# Designing an antibody Fv against an EexN family lipoprotein

The target is an EexN family lipoprotein from Enterobacteriaceae.

Target sequence: MKSLKYILMGITVLTAAACNAEPEVKTAEWYMQHHDEVLAKYKECKAAQDNSYGGTGYSDDCKNVLKASNQIKDPDFIKALNKVRLEYAKEILNK

Starting Fv, with each chain numbered sequentially: VH: QVQLQHSGGGLEQPGGSLRISCAASGFAFSKTGMSWVRQAPGKGLQWVSTINGDGSRTHYADSVRGRFTVSRDTSKNMVYLQMNSLRVEDTALYYCVKYVDNLEFWGQGTLVTVSS VL: DIQMTQSPATLSVSPGETVTLSCRASQSVGDELAWYRHKAGQAPMILVSGASRRASGAPARFSGSGYGTEFTLTITSLQSEDFAVYYCLQRNDSPNTFGQGTKVEVK

Computed backbone of the complex, before any changes:
């Protein structure tokens, strides 16, 4: 019983770990439905964008986060995002 | 407030060199990228170069690659554009530019004239 | 390089009119598109970033839209300071590229 359990667990761990350890690519459409994730990542992604000029130098994940931040129309989200934008602006502009 | 003050500029001959500068204040200079944009007489705007916040990455328009070098001095809050092998078509008003979120700041520009 | 093509090249209009300016990219730039107003003798002013996000300090009469390769800027109730040249800029790829500009002039 232990050897069969370890064989099954070993096979499952190898296949499951490889498949489950690789993060799913999150699209802008995914972020449109996950507002808290956009709010949580906004400063990091905006800083990466501001540290470059153009589409090079920051990740596709951040491009999708920032795209969603522009397209979400929920008033509660917009209010929360504006607070995050203000915090970010203070950090960059020394306010 | 954010301020971008230009210095340098002037008249040079083709093949000459010139360094223009932009002094930045009022933001976290080392965390943010800076760009140079130019406008030749009677022409539209052209992006020239970008340097990232710590200076580790630079980007250039094809027309200036290999001739121009963008650099920064964080201790002096300065961004520089070293222009070598100048050509008549480099004649332009040169702006330094910084953006933060949905804000963008432009200096007043400095004129570089390249003529025989 | 991504070519940005603006239309029309020149637009002659009266104050108070609503105008729409177009910008087309040679390949997709997503939403990495900005609009600028450039009045003679002044530095350019950003109006819109992210294709549709009005820049801080830009008048409410400006609005942008678009994604991918086709973008528009709409100016409602055109004011005297709006007679200027307008540029789009893609920020998706290096080198970043401006369109050639649309001149908006008084009829």
């Amino acid at each position: 019983m232990k050897s069969l359990k370890y064989i099954l667990m070993g096979i499952t761990v190898l296949t499951a770990a490889a498949c489950n350890a690789e993060p799913e690519v999150k699209t802008a459409e995914w972020y449109m439905q996950h507002h808290d994730e956009v709010l949580a990542k906004y400063k990091e992604c905006k800083a990466a964008q501001d540290n470059s000029y153009g589409g090079t130098g920051y990740s596709d994940d951040c491009k999708n986060v920032l795209k969603a931040s522009n397209q979400i129309k929920d008033p509660d989200f917009i209010k929360a995002l504006n607070k995050v934008r203000l915090e970010y602006a203070k950090e960059i502009l020394n306010k | 407030q954010v301020q971008l003050q230009h210095s340098g500029g002037g008249l040079e001959q083709p093949g000459g060199s010139l360094r223009i500068s932009c002094a930045a204040s009022g933001f976290a200079f080392s965390k943010t990228g800076m760009s140079w944009v130019r406008q030749a007489p009677g022409k539209g705007l052209q992006w020239v170069s970008t340097i990232n916040g710590d200076g580790s990455r630079t980007h250039y328009a094809d027309s200036v690659r290999g001739r121009f070098t963008v650099s920064r001095d964080t201790s002096k809050n300065m961004v520089y554009l070293q222009m070598n092998s100048l050509r008549v078509e480099d004649t332009a008003l040169y702006y330094c530019v910084k953006y933060v979120d949905n804000l963008e700041f432009w200096g007043q520009g400095t004129l570089v004239t390249v003529s025989s | 390089d991504i070519q940005m093509t603006q239309s029309p090249a020149t637009l002659s209009v009266s104050p108070g009119e609503t105008v729409t300016l177009s910008c087309r990219a040679s390949q997709s730039v997503g939403d990495e598109l900005a609009w600028y107003r450039h009045k003679a003798g002044q530095a350019p002013m950003i109006l819109v970033s992210g294709a549709s996000r009005r820049a801080s300090g830009a008048p409410a009469r400006f609005s942008g839209s678009g994604y991918g390769t086709e973008f528009t800027l709409t100016i409602t109730s055109l004011q005297s300071e709006d007679f200027a040249v307008y540029y789009c800029l893609q920020r998706n790829d290096s080198p970043n590229t401006f369109g050639q500009g649309t001149k908006v002039e008084v009829k």

All structures and binding changes here are computed predictions, not measurements.

## Around target Tyr53 and Asn70

If heavy-chain Gly33Leu + light-chain Arg53Ser were made, would binding suffer? Gly33 shares a backbone hydrogen bond with target Asp50. Arg53 hydrogen-bonds to target Asn70 but lies near the like charges of Lys46 and Arg85.

Yes, binding is predicted to suffer, and no reliable bound structure emerges. Leucine may crowd the close backbone approach, though either substitution could be responsible.

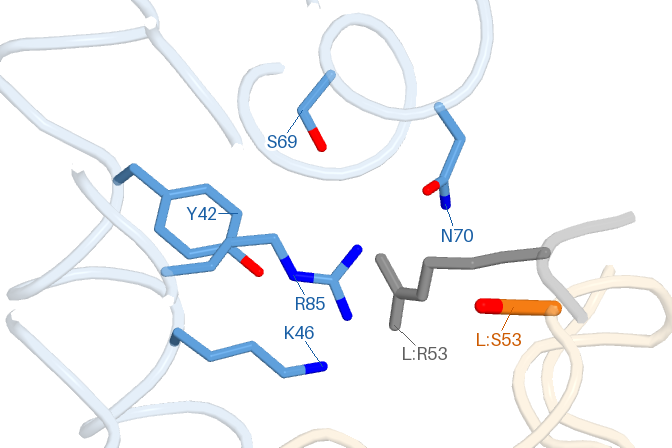
Light-chain Arg53Ser near target Lys46, Asn70 and Arg85, with the old side chain gray, the new one orange and target residues blue. The close-ups each come from a single predicted structure, whose polar contacts are dashed; the text counts only contacts that most of the models share.

Does heavy-chain Thr50Arg + light-chain Arg53Tyr + Ser94Arg give the target a stronger partner? Thr50 rests against target Tyr53, Arg53 bonds to target Asn70, and Ser94 grazes target Thr56.

No, the prediction is a weaker one, with its placement uncertain. Arginine may be too bulky beside target Tyr53, but this step cannot separate the causes.

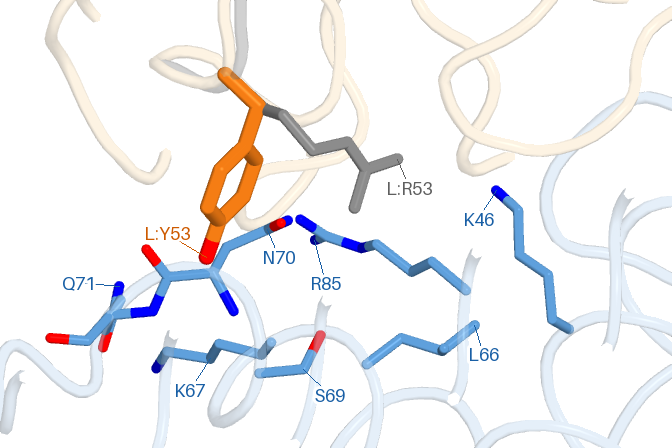
Light-chain Arg53Tyr, overlaid on the earlier pose, near target Lys46, Asn70 and Arg85.

Should light-chain Arg91Pro be considered a gain-of-binding variant? Arg91 lies against target Tyr53 and pairs its backbone with target Gly54 and Gly55.

No, it is predicted to lose binding and has no convincing pose. Proline lacks a backbone NH and restricts the loop's shape, which probably disrupts that pairing.

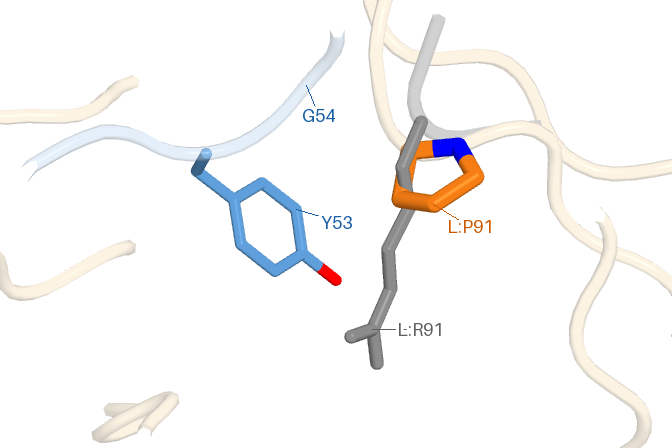
Light-chain Arg91Pro, overlaid on the earlier pose, beside target Tyr53 and Gly54.

Does heavy-chain Lys31Thr + light-chain Arg53Met + Ser94Gln leave binding intact? Lys31 leans on target Ile92, while Arg53 meets target Asn70 and Ser94 skims target Thr56.

No, it impairs predicted binding. The complex is too uncertain for its contacts to say why.

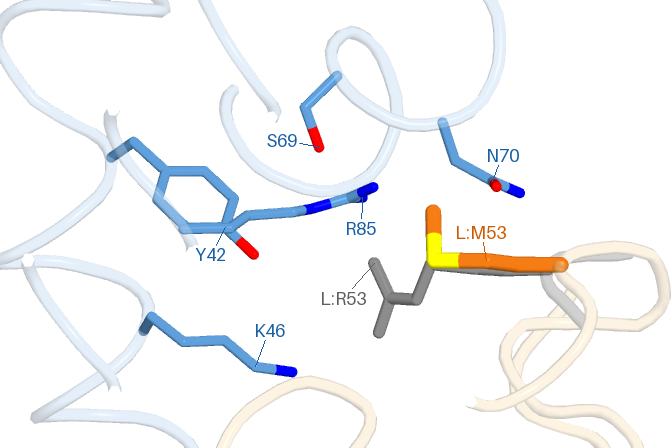
Light-chain Arg53Met near target Lys46, Asn70 and Arg85.

Would binding suffer with heavy-chain Phe27Leu + Gly53Ser + light-chain Arg53Asn? Phe27 covers target Ile92 and Leu93, Gly53's backbone bonds to target Asn51, and Arg53 bonds to target Asn70.

No, it is expected to hold steady. Leu27 and Ser53 make only faint contact, while light-chain Asn53 still lies against target Asn70. Relief of charge repulsion may offset the looser fit. The starting Fv remains the working design.

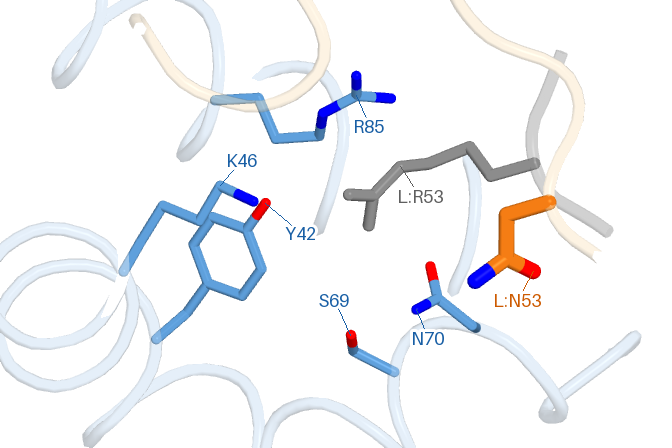
Light-chain Arg53Asn near target Lys46, Asn70 and Arg85.

Does heavy-chain Tyr99Gly, which removes a ring resting on target Tyr53, make a stronger partner?

No, it models as a weaker one, without a dependable pose. Glycine offers no side chain for packing and may also loosen the loop.

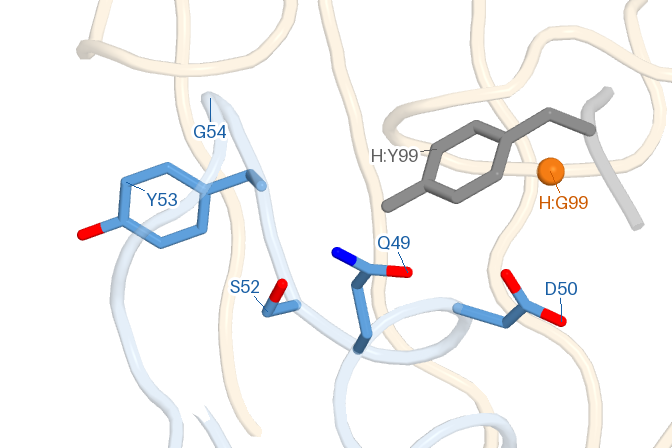
Heavy-chain Tyr99Gly near target Gln49, Asp50 and Tyr53.

## The light chain's second and third loops

Is light-chain Gly50Glu, at a position that only brushes target Asn70, a gain-of-binding variant?

Yes, the predicted gain is large. Glu50 forms a salt bridge with target Lys46 and hydrogen-bonds to Gln49 and Asn70, although heavy-chain Asp101 loses its bridge to target Arg85. The carboxylate appears to fill an unused space lined with hydrogen-bond donors and positive charge. This becomes the working design.

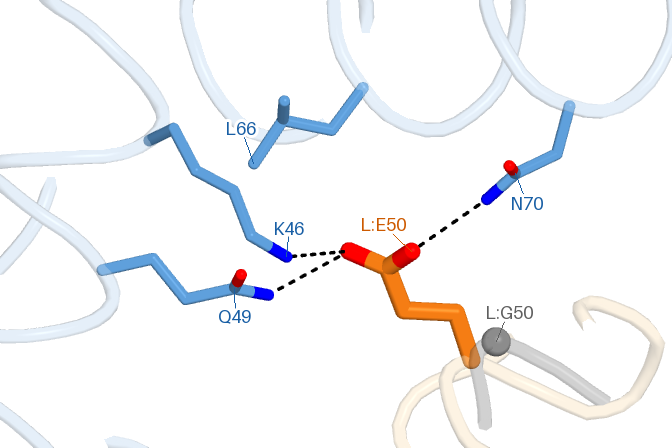
Light-chain Gly50Glu among target Lys46, Gln49, Leu66 and Asn70.

Does heavy-chain Tyr99Lys + light-chain Ser94Tyr leave binding intact? Tyr99 packs against target Tyr53, and Ser94 now just reaches target Gly54.

Yes, and predicted binding improves, so both are carried forward. Lys99 keeps the packing, bridges to target Asp50 and hydrogen-bonds to Gln49, despite the nearby positive charge of Lys46. Tyr94 lies along target Gly55 to Gly57 and bonds to the backbone of Ser52 and Gly54. Either could supply the gain: lysine adds a charge pair, and a flat ring suits a glycine-rich loop.

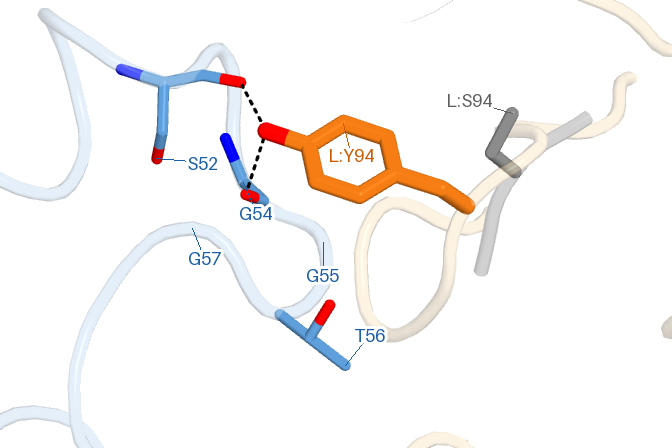
Light-chain Ser94Tyr along target Ser52 and Gly54 to Gly57.

If light-chain Ser52Gln replaced a serine that has no lasting target contact, would binding suffer?

No, modelled binding stays level, and the substitution is not kept. Gln52 reaches the backbone of target Asn70, but an exposed hydrogen bond probably gains little over one with water.

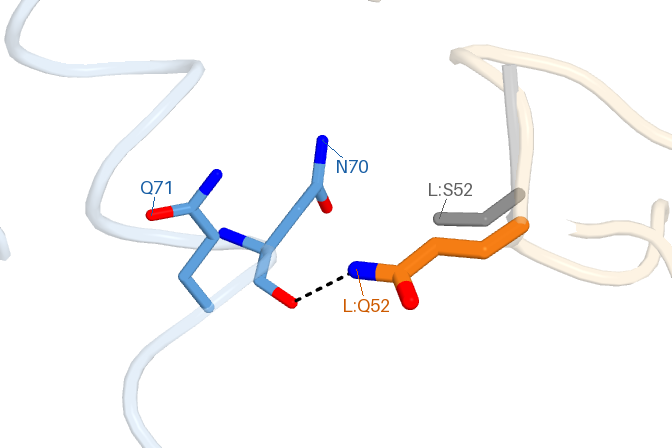
Light-chain Ser52Gln near target Asn70 and Gln71.

Does light-chain Glu50Gly + Tyr94Asn offer a stronger partner than the working design? Glu50 engages target Lys46, Gln49 and Asn70, and Tyr94 covers the target's glycine-rich loop.

No, a far weaker one is predicted. Both new residues make only glancing contact, and heavy-chain Asp101's restored bridge to target Arg85 does not compensate. Since Glu50 alone brought a large gain, its removal likely explains much of the loss.

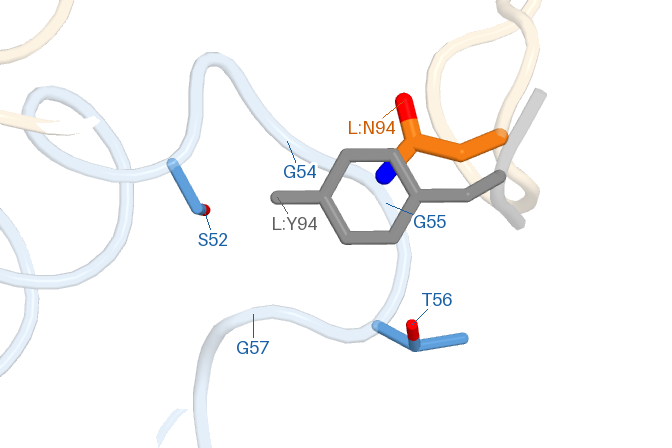
Light-chain Tyr94Asn beside target Ser52 and Gly54 to Gly57.

## The target's C-terminal helix and the interface rim

Should heavy-chain Phe27Ile + light-chain Glu32Met count as gaining binding? Phe27 now rests on target Leu93, and Glu32 hydrogen-bonds to target Tyr58.

No, the computed effect is neutral. Ile27 contacts target Ile92 and Leu93, while Met32 trades the hydrogen bond for packing against target Gln49, Gly54 and Tyr58. Both sites seem to accept alternative nonpolar contacts.

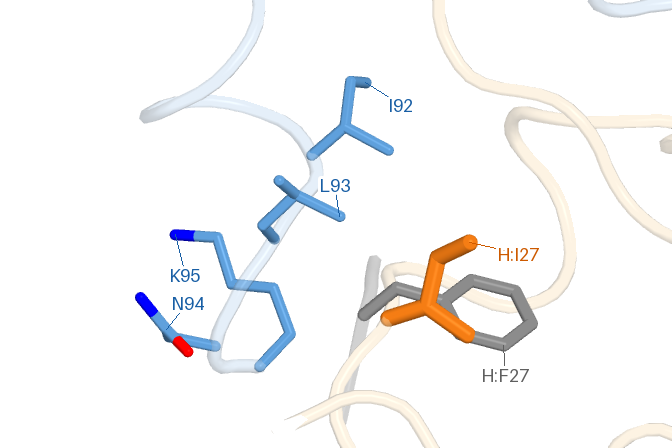
Heavy-chain Phe27Ile near target Ile92, Leu93 and Asn94.

Does light-chain Asp31Val, at a residue lightly touching target Lys67 and Asn70, leave binding intact?

No, binding is predicted to weaken. Val31 still grazes target Lys67, and small contact shifts elsewhere offer no clear explanation. Aspartate may contribute a longer-range attraction to that lysine.

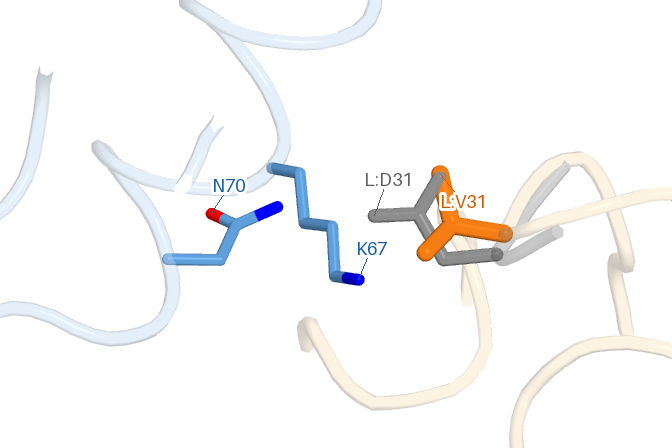
Light-chain Asp31Val near target Lys67 and Asn70.

Would heavy-chain Phe105Tyr + light-chain Tyr94Trp hurt binding? Phe105 sits against target Leu93, and Tyr94 both covers and hydrogen-bonds to the glycine-rich loop.

No, predicted binding barely moves. Tyr105 keeps the contact with target Leu93, while Trp94 only skims the loop. Tyr94's particular bonds therefore seem dispensable, at least in this combination.

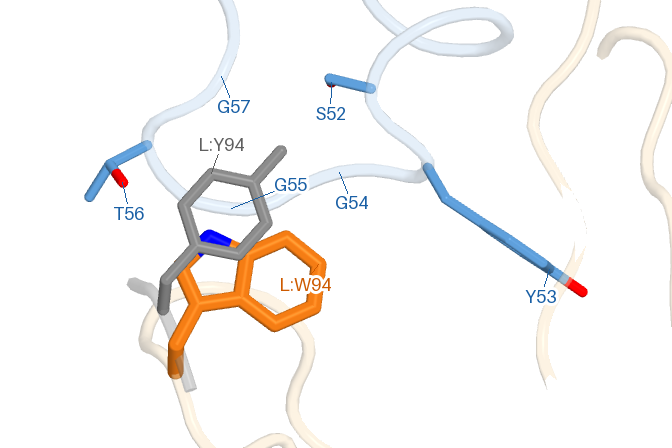
Light-chain Tyr94Trp beside target Ser52 to Gly57.

Does heavy-chain Phe27Tyr + Asp101Glu + light-chain Asp93Thr make a stronger partner? Phe27 contacts target Leu93, and Asp93 brushes target Gly55 and Thr56. Asp101 bridges to target Lys46, bonds to Tyr42 and Asp50, and rests on Tyr88.

No, it models as an equivalent one. Tyr27 and Thr93 reproduce the old contacts. Glu101 keeps the hydrogen bonds and loses the salt bridge, perhaps compensating through added packing on target Tyr42 and Arg85.

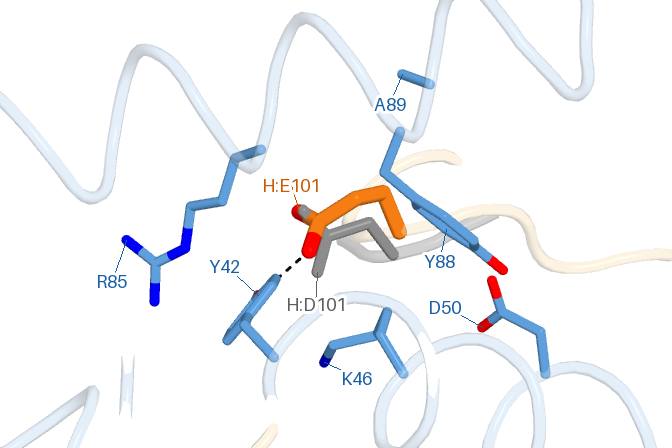
Heavy-chain Asp101Glu among target Tyr42, Lys46, Asp50, Arg85 and Tyr88.

Is heavy-chain Val100Pro + light-chain Asn92Arg + Tyr94Arg a gain-of-binding variant? Val100 nestles against target Ile92 and Leu93, Asn92 hydrogen-bonds to target Lys63, and Tyr94 lines the glycine-rich loop.

No, the predicted loss is large, and no trustworthy pose remains. Proline could distort the heavy-chain loop, and Arg92 could repel target Lys63, but no substitution can be singled out.

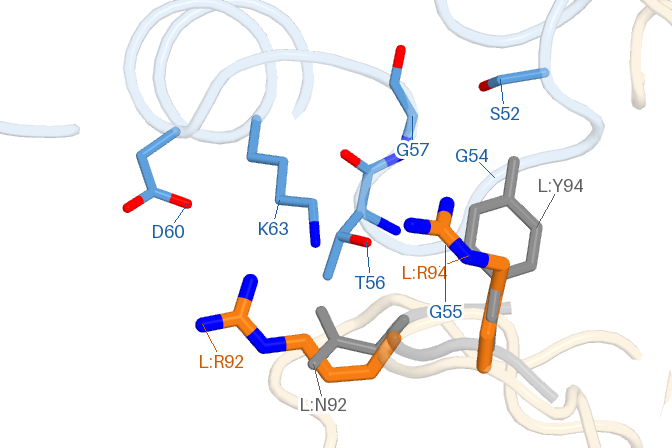
Light-chain Tyr94Arg + Asn92Arg, overlaid on the earlier pose, near target Gly54 to Gly57, Asp60 and Lys63.

## The heavy chain beside target Asn51

Does heavy-chain Gly53Asn + Val97Pro + light-chain Ser52Gln leave binding intact? Gly53 bonds to target Asn51 through its backbone, Val97 touches target Tyr53, and Ser52 has no stable contact.

Yes, and predicted binding improves, making this the working design. Asn53 adds side-chain bonding and packing with target Asn51, and Pro97's backbone bonds to target Tyr53. Heavy-chain Lys98 also gains hydrogen bonds to target Asp50 and Tyr53, and light-chain Glu32 bridges to target Lys63. Gln52 makes no lasting contact and was neutral alone, so the heavy-chain pair probably supplies the gain.

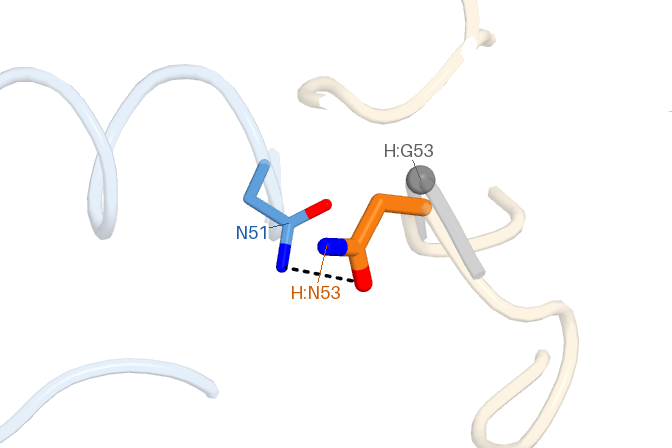
Heavy-chain Gly53Asn beside target Asn51.

If heavy-chain Gly33Asn + Ser35Thr were made, would binding suffer? Gly33's backbone now bonds to target Asn51, and Ser35 abuts target Tyr53.

Yes, predicted binding falls sharply. Thr35 keeps its packing, and Asn33 bonds to the backbone of target Asp50 and Asn51, but heavy-chain Asn53 loses its hold on target Asn51. The added side chain at 33 may displace its neighbor, so new bonds come at the expense of established ones.

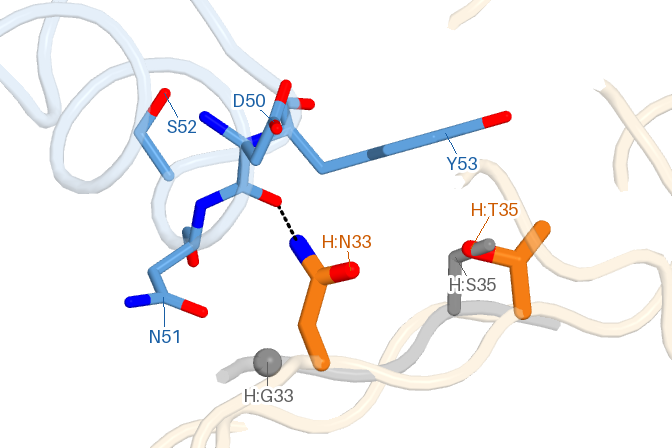
Heavy-chain Gly33Asn + Ser35Thr near target Asp50, Asn51, Ser52 and Tyr53.

## What this target wants

The best design carries heavy-chain Gly53Asn + Val97Pro + Tyr99Lys and light-chain Gly50Glu + Ser52Gln + Ser94Tyr. It has a confidently modelled interface and is predicted to bind far better than the starting Fv.

Final sequence: VH: QVQLQHSGGGLEQPGGSLRISCAASGFAFSKTGMSWVRQAPGKGLQWVSTINNDGSRTHYADSVRGRFTVSRDTSKNMVYLQMNSLRVEDTALYYCPKKVDNLEFWGQGTLVTVSS VL: DIQMTQSPATLSVSPGETVTLSCRASQSVGDELAWYRHKAGQAPMILVSEAQRRASGAPARFSGSGYGTEFTLTITSLQSEDFAVYYCLQRNDYPNTFGQGTKVEVK

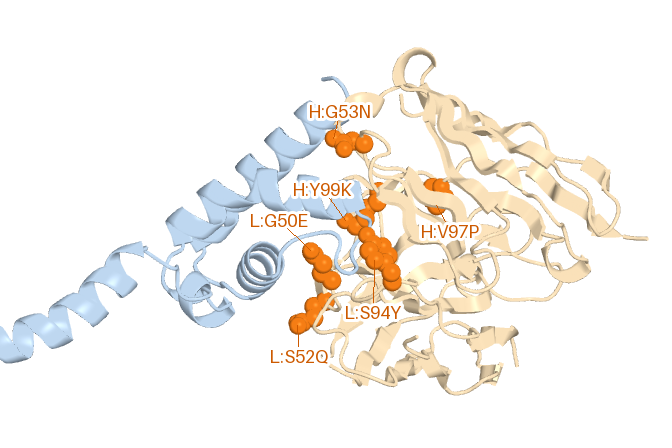
The final complex, with the target pale blue, the binder pale orange and side chains that differ from the start as orange spheres.

The predictions most clearly favor glutamate at light-chain 50, facing target Lys46, Gln49 and Asn70. They also favor keeping acidic residues at heavy-chain 101, near target Tyr42 and Lys46, and at light-chain 31, near target Lys67.

Along target Asp50 to Gly57, they favor close backbone pairing and packing around Tyr53. The best combination has lysine at heavy-chain 99, asparagine at heavy-chain 53, proline at heavy-chain 97 and an aromatic ring at light-chain 94, though none of these was tested alone. Target Ile92 and Leu93 suit hydrophobic partners at heavy-chain 27, 100 and 105, with latitude at 27 and 105.

The predictions argue against proline at light-chain 91 and glycine at heavy-chain 99. On the weaker evidence of combined substitutions, they also discourage enlarging heavy-chain Gly33 or introducing arginine at heavy-chain 50 or light-chain 92 and 94.